Biochemist: The site on this Bacteroidota cupin domain protein mixes hydrophobic side chains, loop backbone and charged groups. How does a nanobody cover the greasy parts while giving the polar ones partners?

The target sequence is MRNLILTIGLFTTLMSGTAYAQQSGVTRTDLQRHTIEAAGYETIQARIDLEPGTSVGMHSHPGEEVIYVLEGIFEYQLEGEDPVILKAGEVLFVPAGKNHSAKNIGAVKASELATYIVRKDKPLLLFKK

The starting nanobody, numbered sequentially along its chain, is EVQLVESGGGLVQAGESLRLSCAASGSLSSKAVFGWYRQPPGKQREGVAAIDGDDETFYAESVKGRFAISKANAKNTVYLQMNSLRPEDTAVYYCKVWNRSLDYWGQGTQVTVSS

This is the structural model for those sequences.
Amino acid sequence: MRNLILTIGLFTTLMSGTAYAQQSGVTRTDLQRHTIEAAGYETIQARIDLEPGTSVGMHSHPGEEVIYVLEGIFEYQLEGEDPVILKAGEVLFVPAGKNHSAKNIGAVKASELATYIVRKDKPLLLFKK
Amino acid sequence: EVQLVESGGGLVQAGESLRLSCAASGSLSSKAVFGWYRQPPGKQREGVAAIDGDDETFYAESVKGRFAISKANAKNTVYLQMNSLRPEDTAVYYCKVWNRSLDYWGQGTQVTVSS
Repeated sequence: MRNLILTIGLFTTLMSGTAYAQQSGVTRTDLQRHTIEAAGYETIQARIDLEPGTSVGMHSHPGEEVIYVLEGIFEYQLEGEDPVILKAGEVLFVPAGKNHSAKNIGAVKASELATYIVRKDKPLLLFKK
Repeated sequence: EVQLVESGGGLVQAGESLRLSCAASGSLSSKAVFGWYRQPPGKQREGVAAIDGDDETFYAESVKGRFAISKANAKNTVYLQMNSLRPEDTAVYYCKVWNRSLDYWGQGTQVTVSS
């Protein structure tokens, strides 16, 4: 006497959670992303690579950004402040919501390690018009 | 305003050397960053070397060990010593300076390396 139970196979959809904000000559490589003890926040690390003469326009983040320059020469401009020139081993702190830009002012590739402490429910990058 | 004039380009055979000069006129910040770029025939312009206000030098991988950038501080002149030249180094070479958040470009000098 019958009972055939057909088990429907579970389709696992792999969601690649890597979000790249790519511009011409600008490459963002996500390195790690973790929820942290501060409720509603996450930490993100990414490597940002700029080809010679390229830039990332004025933008902000929904939290703090800590920058460590890996190679090359950057000009960083925080809105309302004088620009700074940073090279390998040098660092920059960007306050939450502060508009800023980055430019590779050298004739070789420039790279930074960016560490973000940001709200999970907001876009990481908010570009100023 | 800054103006840049390149010189020293020419025709050479593979394995030979050339020295390019870039003379800058105008008021330069002590933080000015000089660079050499090149545009090979039919290709996009690419970065070659840079020297900053601290005299730290930077090179594209394709030229490391063959090219040397230097600066004569008293003359606002930047040099590119190009050794062991290859046909692939054939390009128009441009000097650029970043000065006080602005970029200034020279008109370029032709380098041709024959086999």

Structural biologist: The structures and outcomes here are all model predictions, plausible but untested by experiment.

Biochemist: Is binding lost with V33I?

Structural biologist: Yes, predicted binding falls sharply. The nanobody's V33, in CDR1, rests against target I105. Isoleucine is just as hydrophobic, yet the model no longer places the nanobody reliably, which suggests there is no room for an extra carbon.

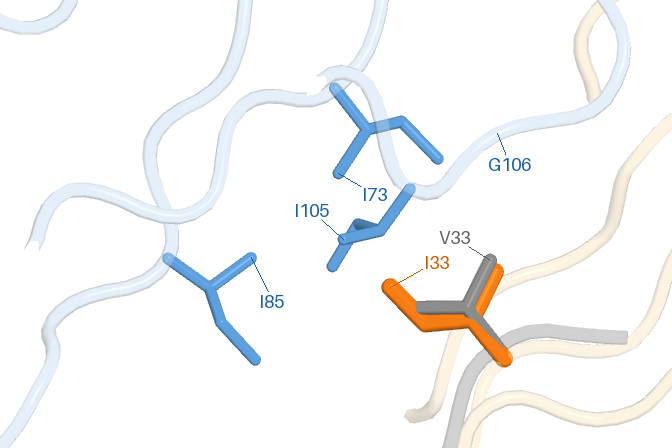
V33I near target I73, I85, I105 and G106, with the old side chain gray, the new one orange and target residues blue. Only one of the repeated predictions is pictured each time, with dashes for its possible hydrogen bonds; the text counts only contacts that most of the models share.

Biochemist: Is the A50M design worse at binding than the starting one?

Structural biologist: Yes, it is predicted to be far worse. A50, in CDR2, lies against target G106 and A107. Methionine yields no dependable complex, probably because its bulk keeps that loop at a distance.

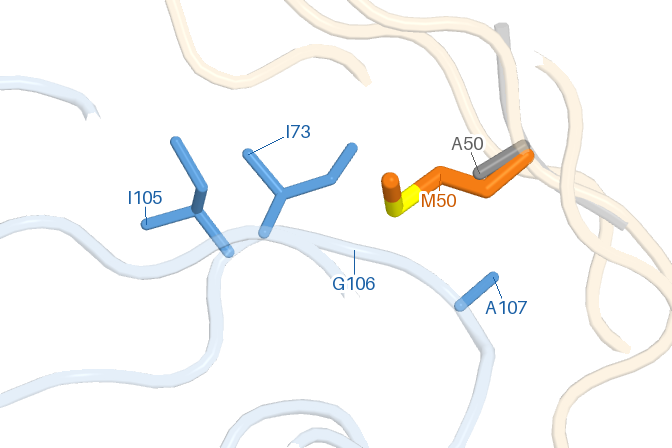
A50M laid onto the earlier design's pose, with target I73, I105, G106 and A107.

Biochemist: Is G35A likely to gain or lose affinity?

Structural biologist: Likely to gain, so it becomes the current lead. Both residues at this CDR1 position only graze target A107. Elsewhere, the nanobody's K31 leaves target I85, and its V48 loses a backbone hydrogen bond to A107. The contacts don't explain the gain, though alanine may steady the nanobody's strand.

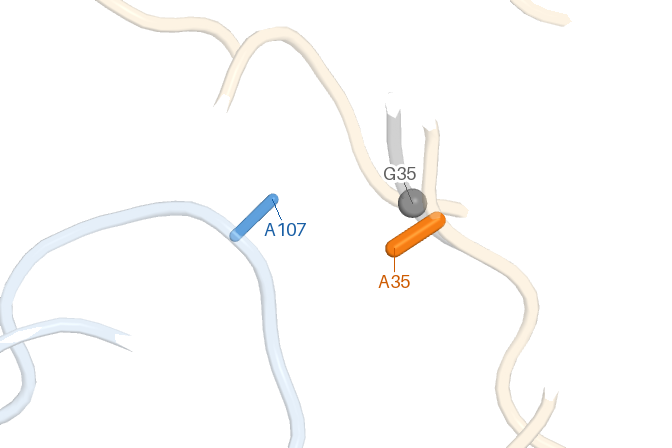
G35A beside target A107.

Biochemist: Does D52Y cost binding?

Structural biologist: Yes, heavily, in the prediction. D52, in CDR2, lies against target K87 and forms a salt bridge with it. Tyrosine removes the charge and adds a large ring, and no convincing pose emerges. Either change could be responsible.

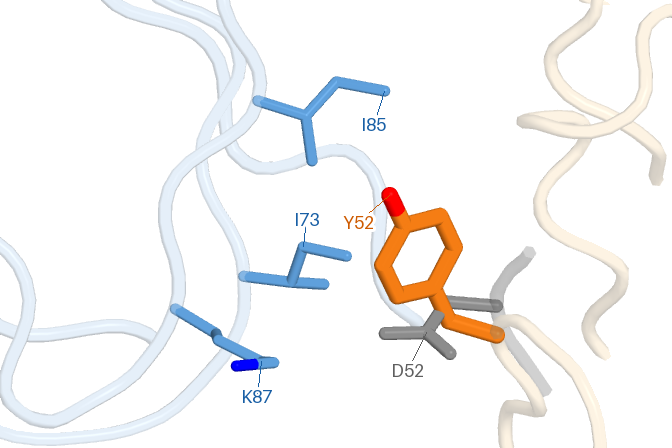
D52Y with target I73, I85 and K87.

Biochemist: Does the N99Q design bind less well than the current lead?

Structural biologist: No, they are predicted to be comparable. Neither amide at this CDR3 position keeps a steady contact with the target, so the added length probably matters little. The current lead keeps N99.

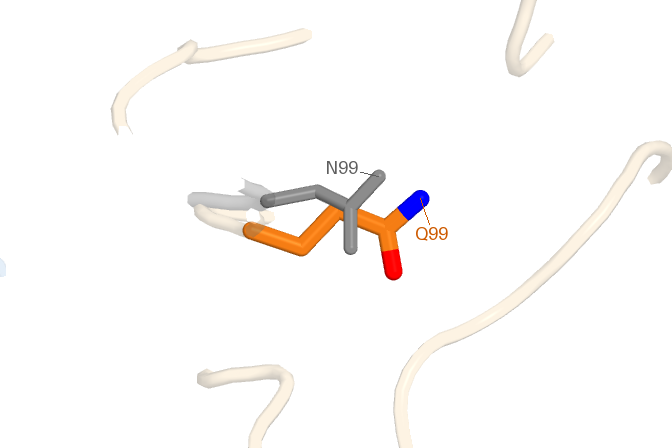
N99Q, with no target residue close enough to draw.

Biochemist: How would you assess affinity with L102R?

Structural biologist: It is likely to rise, and this replacement joins G35A in the current lead. Neither leucine nor arginine at this CDR3 position has a lasting target contact, so the cause is unclear. Arginine may suit a solvent-facing spot or influence the loop's shape.

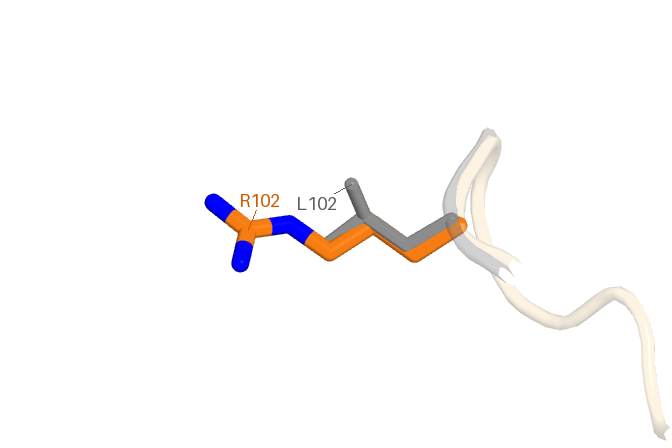
L102R, with no target residue near enough to show.

Biochemist: Is binding lost with K96F?

Structural biologist: Yes, predicted binding declines. K96, in CDR3, donates a hydrogen bond to the backbone of target I105. Phenylalanine has no side-chain donor and merely brushes I105, apparently a poor exchange.

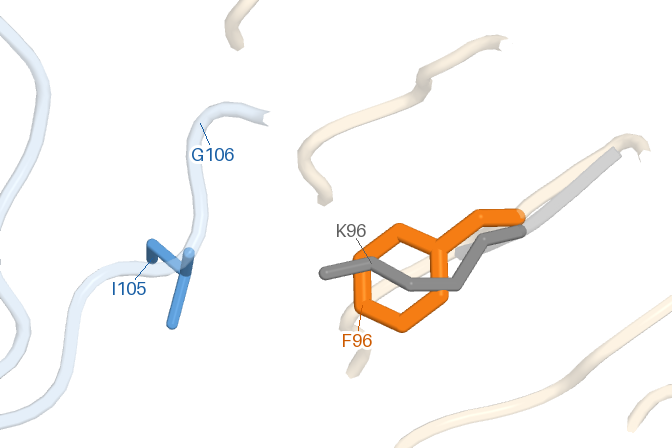
K96F with target I105 and G106.

Biochemist: Is the F58K design a weaker binder than the current lead?

Structural biologist: Yes, the model makes it much weaker. The ring of F58, in CDR2, covers target G72, I73 and V108. Lysine retains only V108, and the nanobody's framework Y37 loses its packing against target A107. A thin, charged side chain seems ill suited to this broad hydrophobic patch.

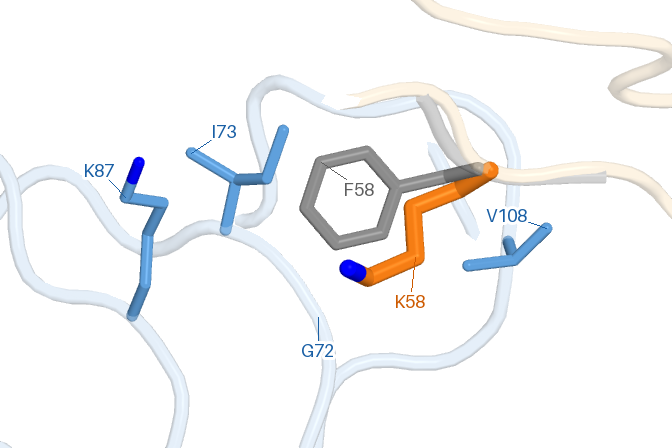
F58K with target G72, I73, K87 and V108.

Biochemist: Should we expect S101I to gain or lose affinity?

Structural biologist: Expect a large loss. The hydroxyl of S101, in CDR3, hydrogen-bonds to target E75. With isoleucine the model cannot settle on a complex, plausibly because a hydrophobic branch crowds the carboxylate while taking away one of its partners.

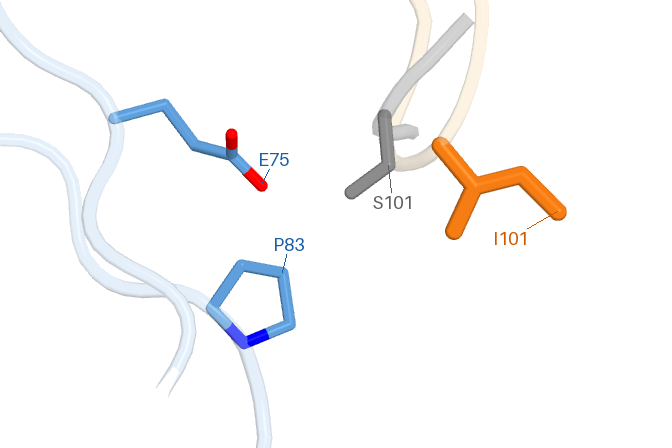
S101I with target E75 and P83.

Biochemist: Does binding suffer with K96I?

Structural biologist: Yes, the predicted decline is steep. Isoleucine cannot supply lysine's hydrogen bond to the target's I105 backbone, and the pose becomes uncertain. Both hydrophobic replacements here fare worse, which points to a need for a long polar donor.

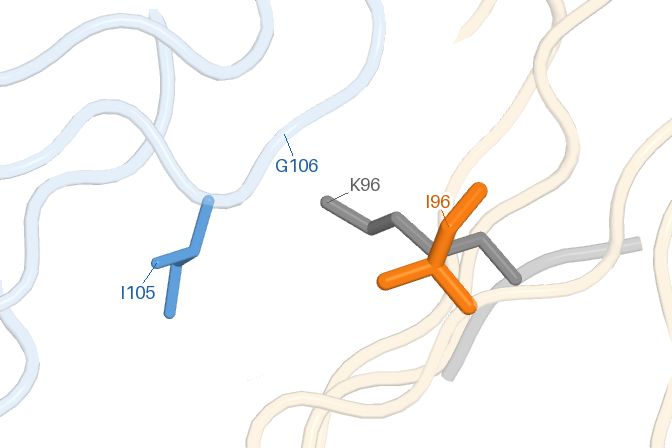
K96I with target I105 and G106.

Biochemist: Is the D52S design worse than the current lead?

Structural biologist: Yes, far worse by prediction. Serine gives up aspartate's salt bridge and packing with target K87, and makes only glancing contact with K87 and I73. Since a small neutral residue does badly, as tyrosine does, the missing charge is the likely common cause.

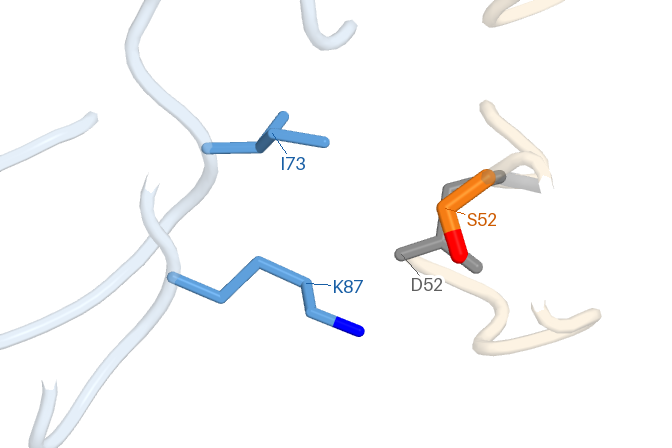
D52S with target I73 and K87.

Biochemist: Which way is affinity likely to go with D54G?

Structural biologist: It is likely to fall. D54, in CDR2, also forms a salt bridge with target K87, while glycine makes no consistent contact. The nanobody surrounds that lysine with D52, D54 and E56, and the other two apparently cannot compensate fully. Glycine may also loosen the loop.

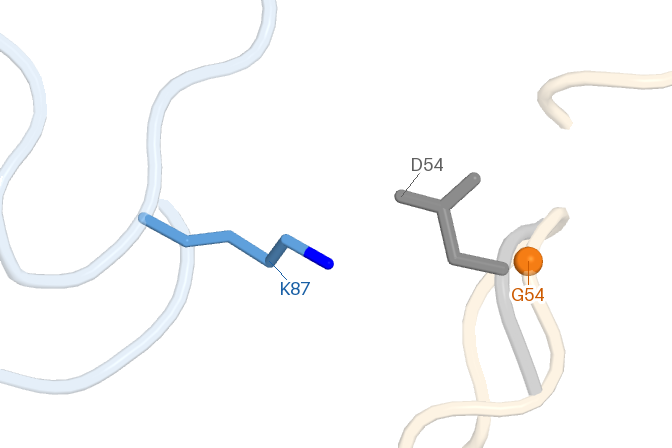
D54G with target K87.

Biochemist: Is binding lost with W98H?

Structural biologist: No, predicted binding improves, and the current lead takes this replacement too. W98, in CDR3, hydrogen-bonds to target E75 and packs against E75, I85 and I105. Histidine keeps all of that except the I85 contact. The nanobody's D52 also stops packing against target K87, though their salt bridge remains. A smaller, more polar ring may sit more comfortably beside the carboxylate, but the contacts alone don't establish that.

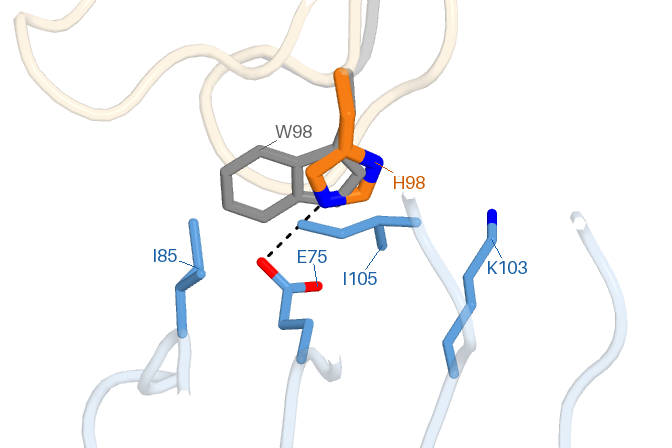
W98H with target E75, I85, K103 and I105.

Biochemist: Does the D52E design fall below the current lead in binding?

Structural biologist: Yes, it is predicted to be weaker. Glutamate preserves the salt bridge to target K87 and adds packing against it, but the nanobody's D54 loses its own bridge. The longer acid probably disturbs the arrangement around the lysine, so reach seems to matter along with charge.

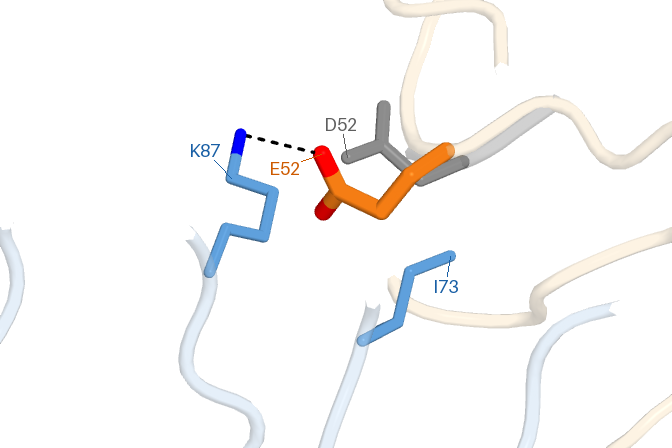
D52E with target I73 and K87.

Biochemist: Is A50V likely to gain or lose affinity?

Structural biologist: Likely to lose a great deal. In the current lead, A50 packs against target G106. Valine reaches A107 as well, but the nanobody's F58 comes away from target I73 and V108. As with methionine, extra bulk seems to prop the interface open.

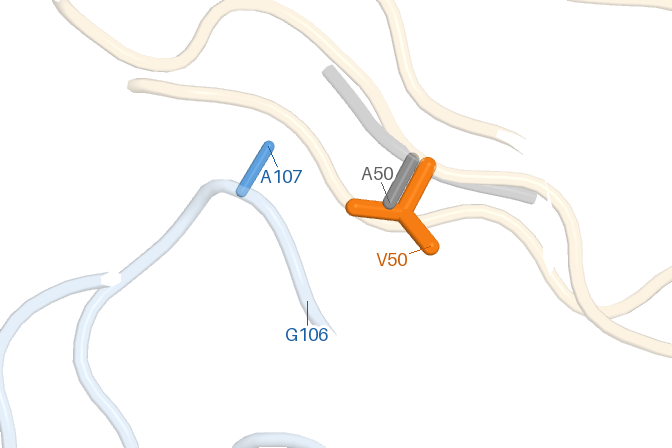
A50V with target G106 and A107.

Biochemist: Which design comes out best, then?

Structural biologist: The one carrying G35A, L102R and W98H. It has a confidently modelled interface and is predicted to bind far better than the starting nanobody.

Its sequence is EVQLVESGGGLVQAGESLRLSCAASGSLSSKAVFAWYRQPPGKQREGVAAIDGDDETFYAESVKGRFAISKANAKNTVYLQMNSLRPEDTAVYYCKVHNRSRDYWGQGTQVTVSS

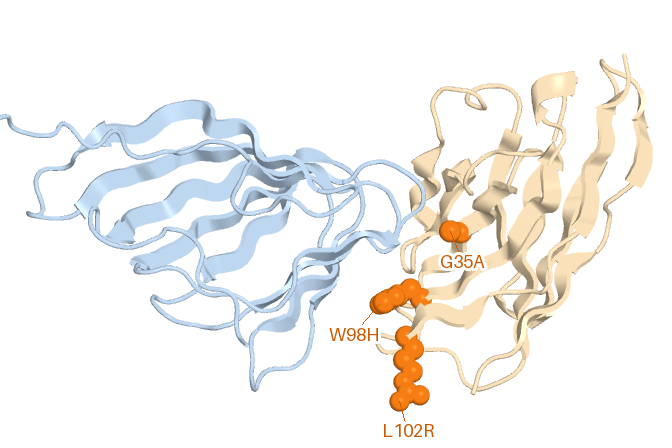
The final complex, with the target pale blue, the nanobody pale orange and the side chains that differ from the start as orange spheres.

Biochemist: What does this target want from a binder?

Structural biologist: The predictions favor a close fit around the target's I105 to V108 loop: valine at nanobody position 33, alanine at 50, and an aromatic ring at 58 that also covers target G72 and I73. They favor K96 as a donor to that loop's backbone. The nanobody's Y37 also hydrogen-bonds there, to target G106, though no replacement tests it.

The target's charges want matched partners. K87 takes the short acids D52 and D54, alongside E56, while E75 takes hydrogen bonds from H98 and S101. Target K103 pairs with the nanobody's D103, which, like E56, is untested. Alanine at 35 and arginine at 102 are also favored, for reasons that may be indirect.

The predictions argue against extra bulk at nanobody positions 33 and 50, hydrophobic replacements at 96 and 101, lysine at 58, removing the charge at 52 or 54, and lengthening the acid at 52.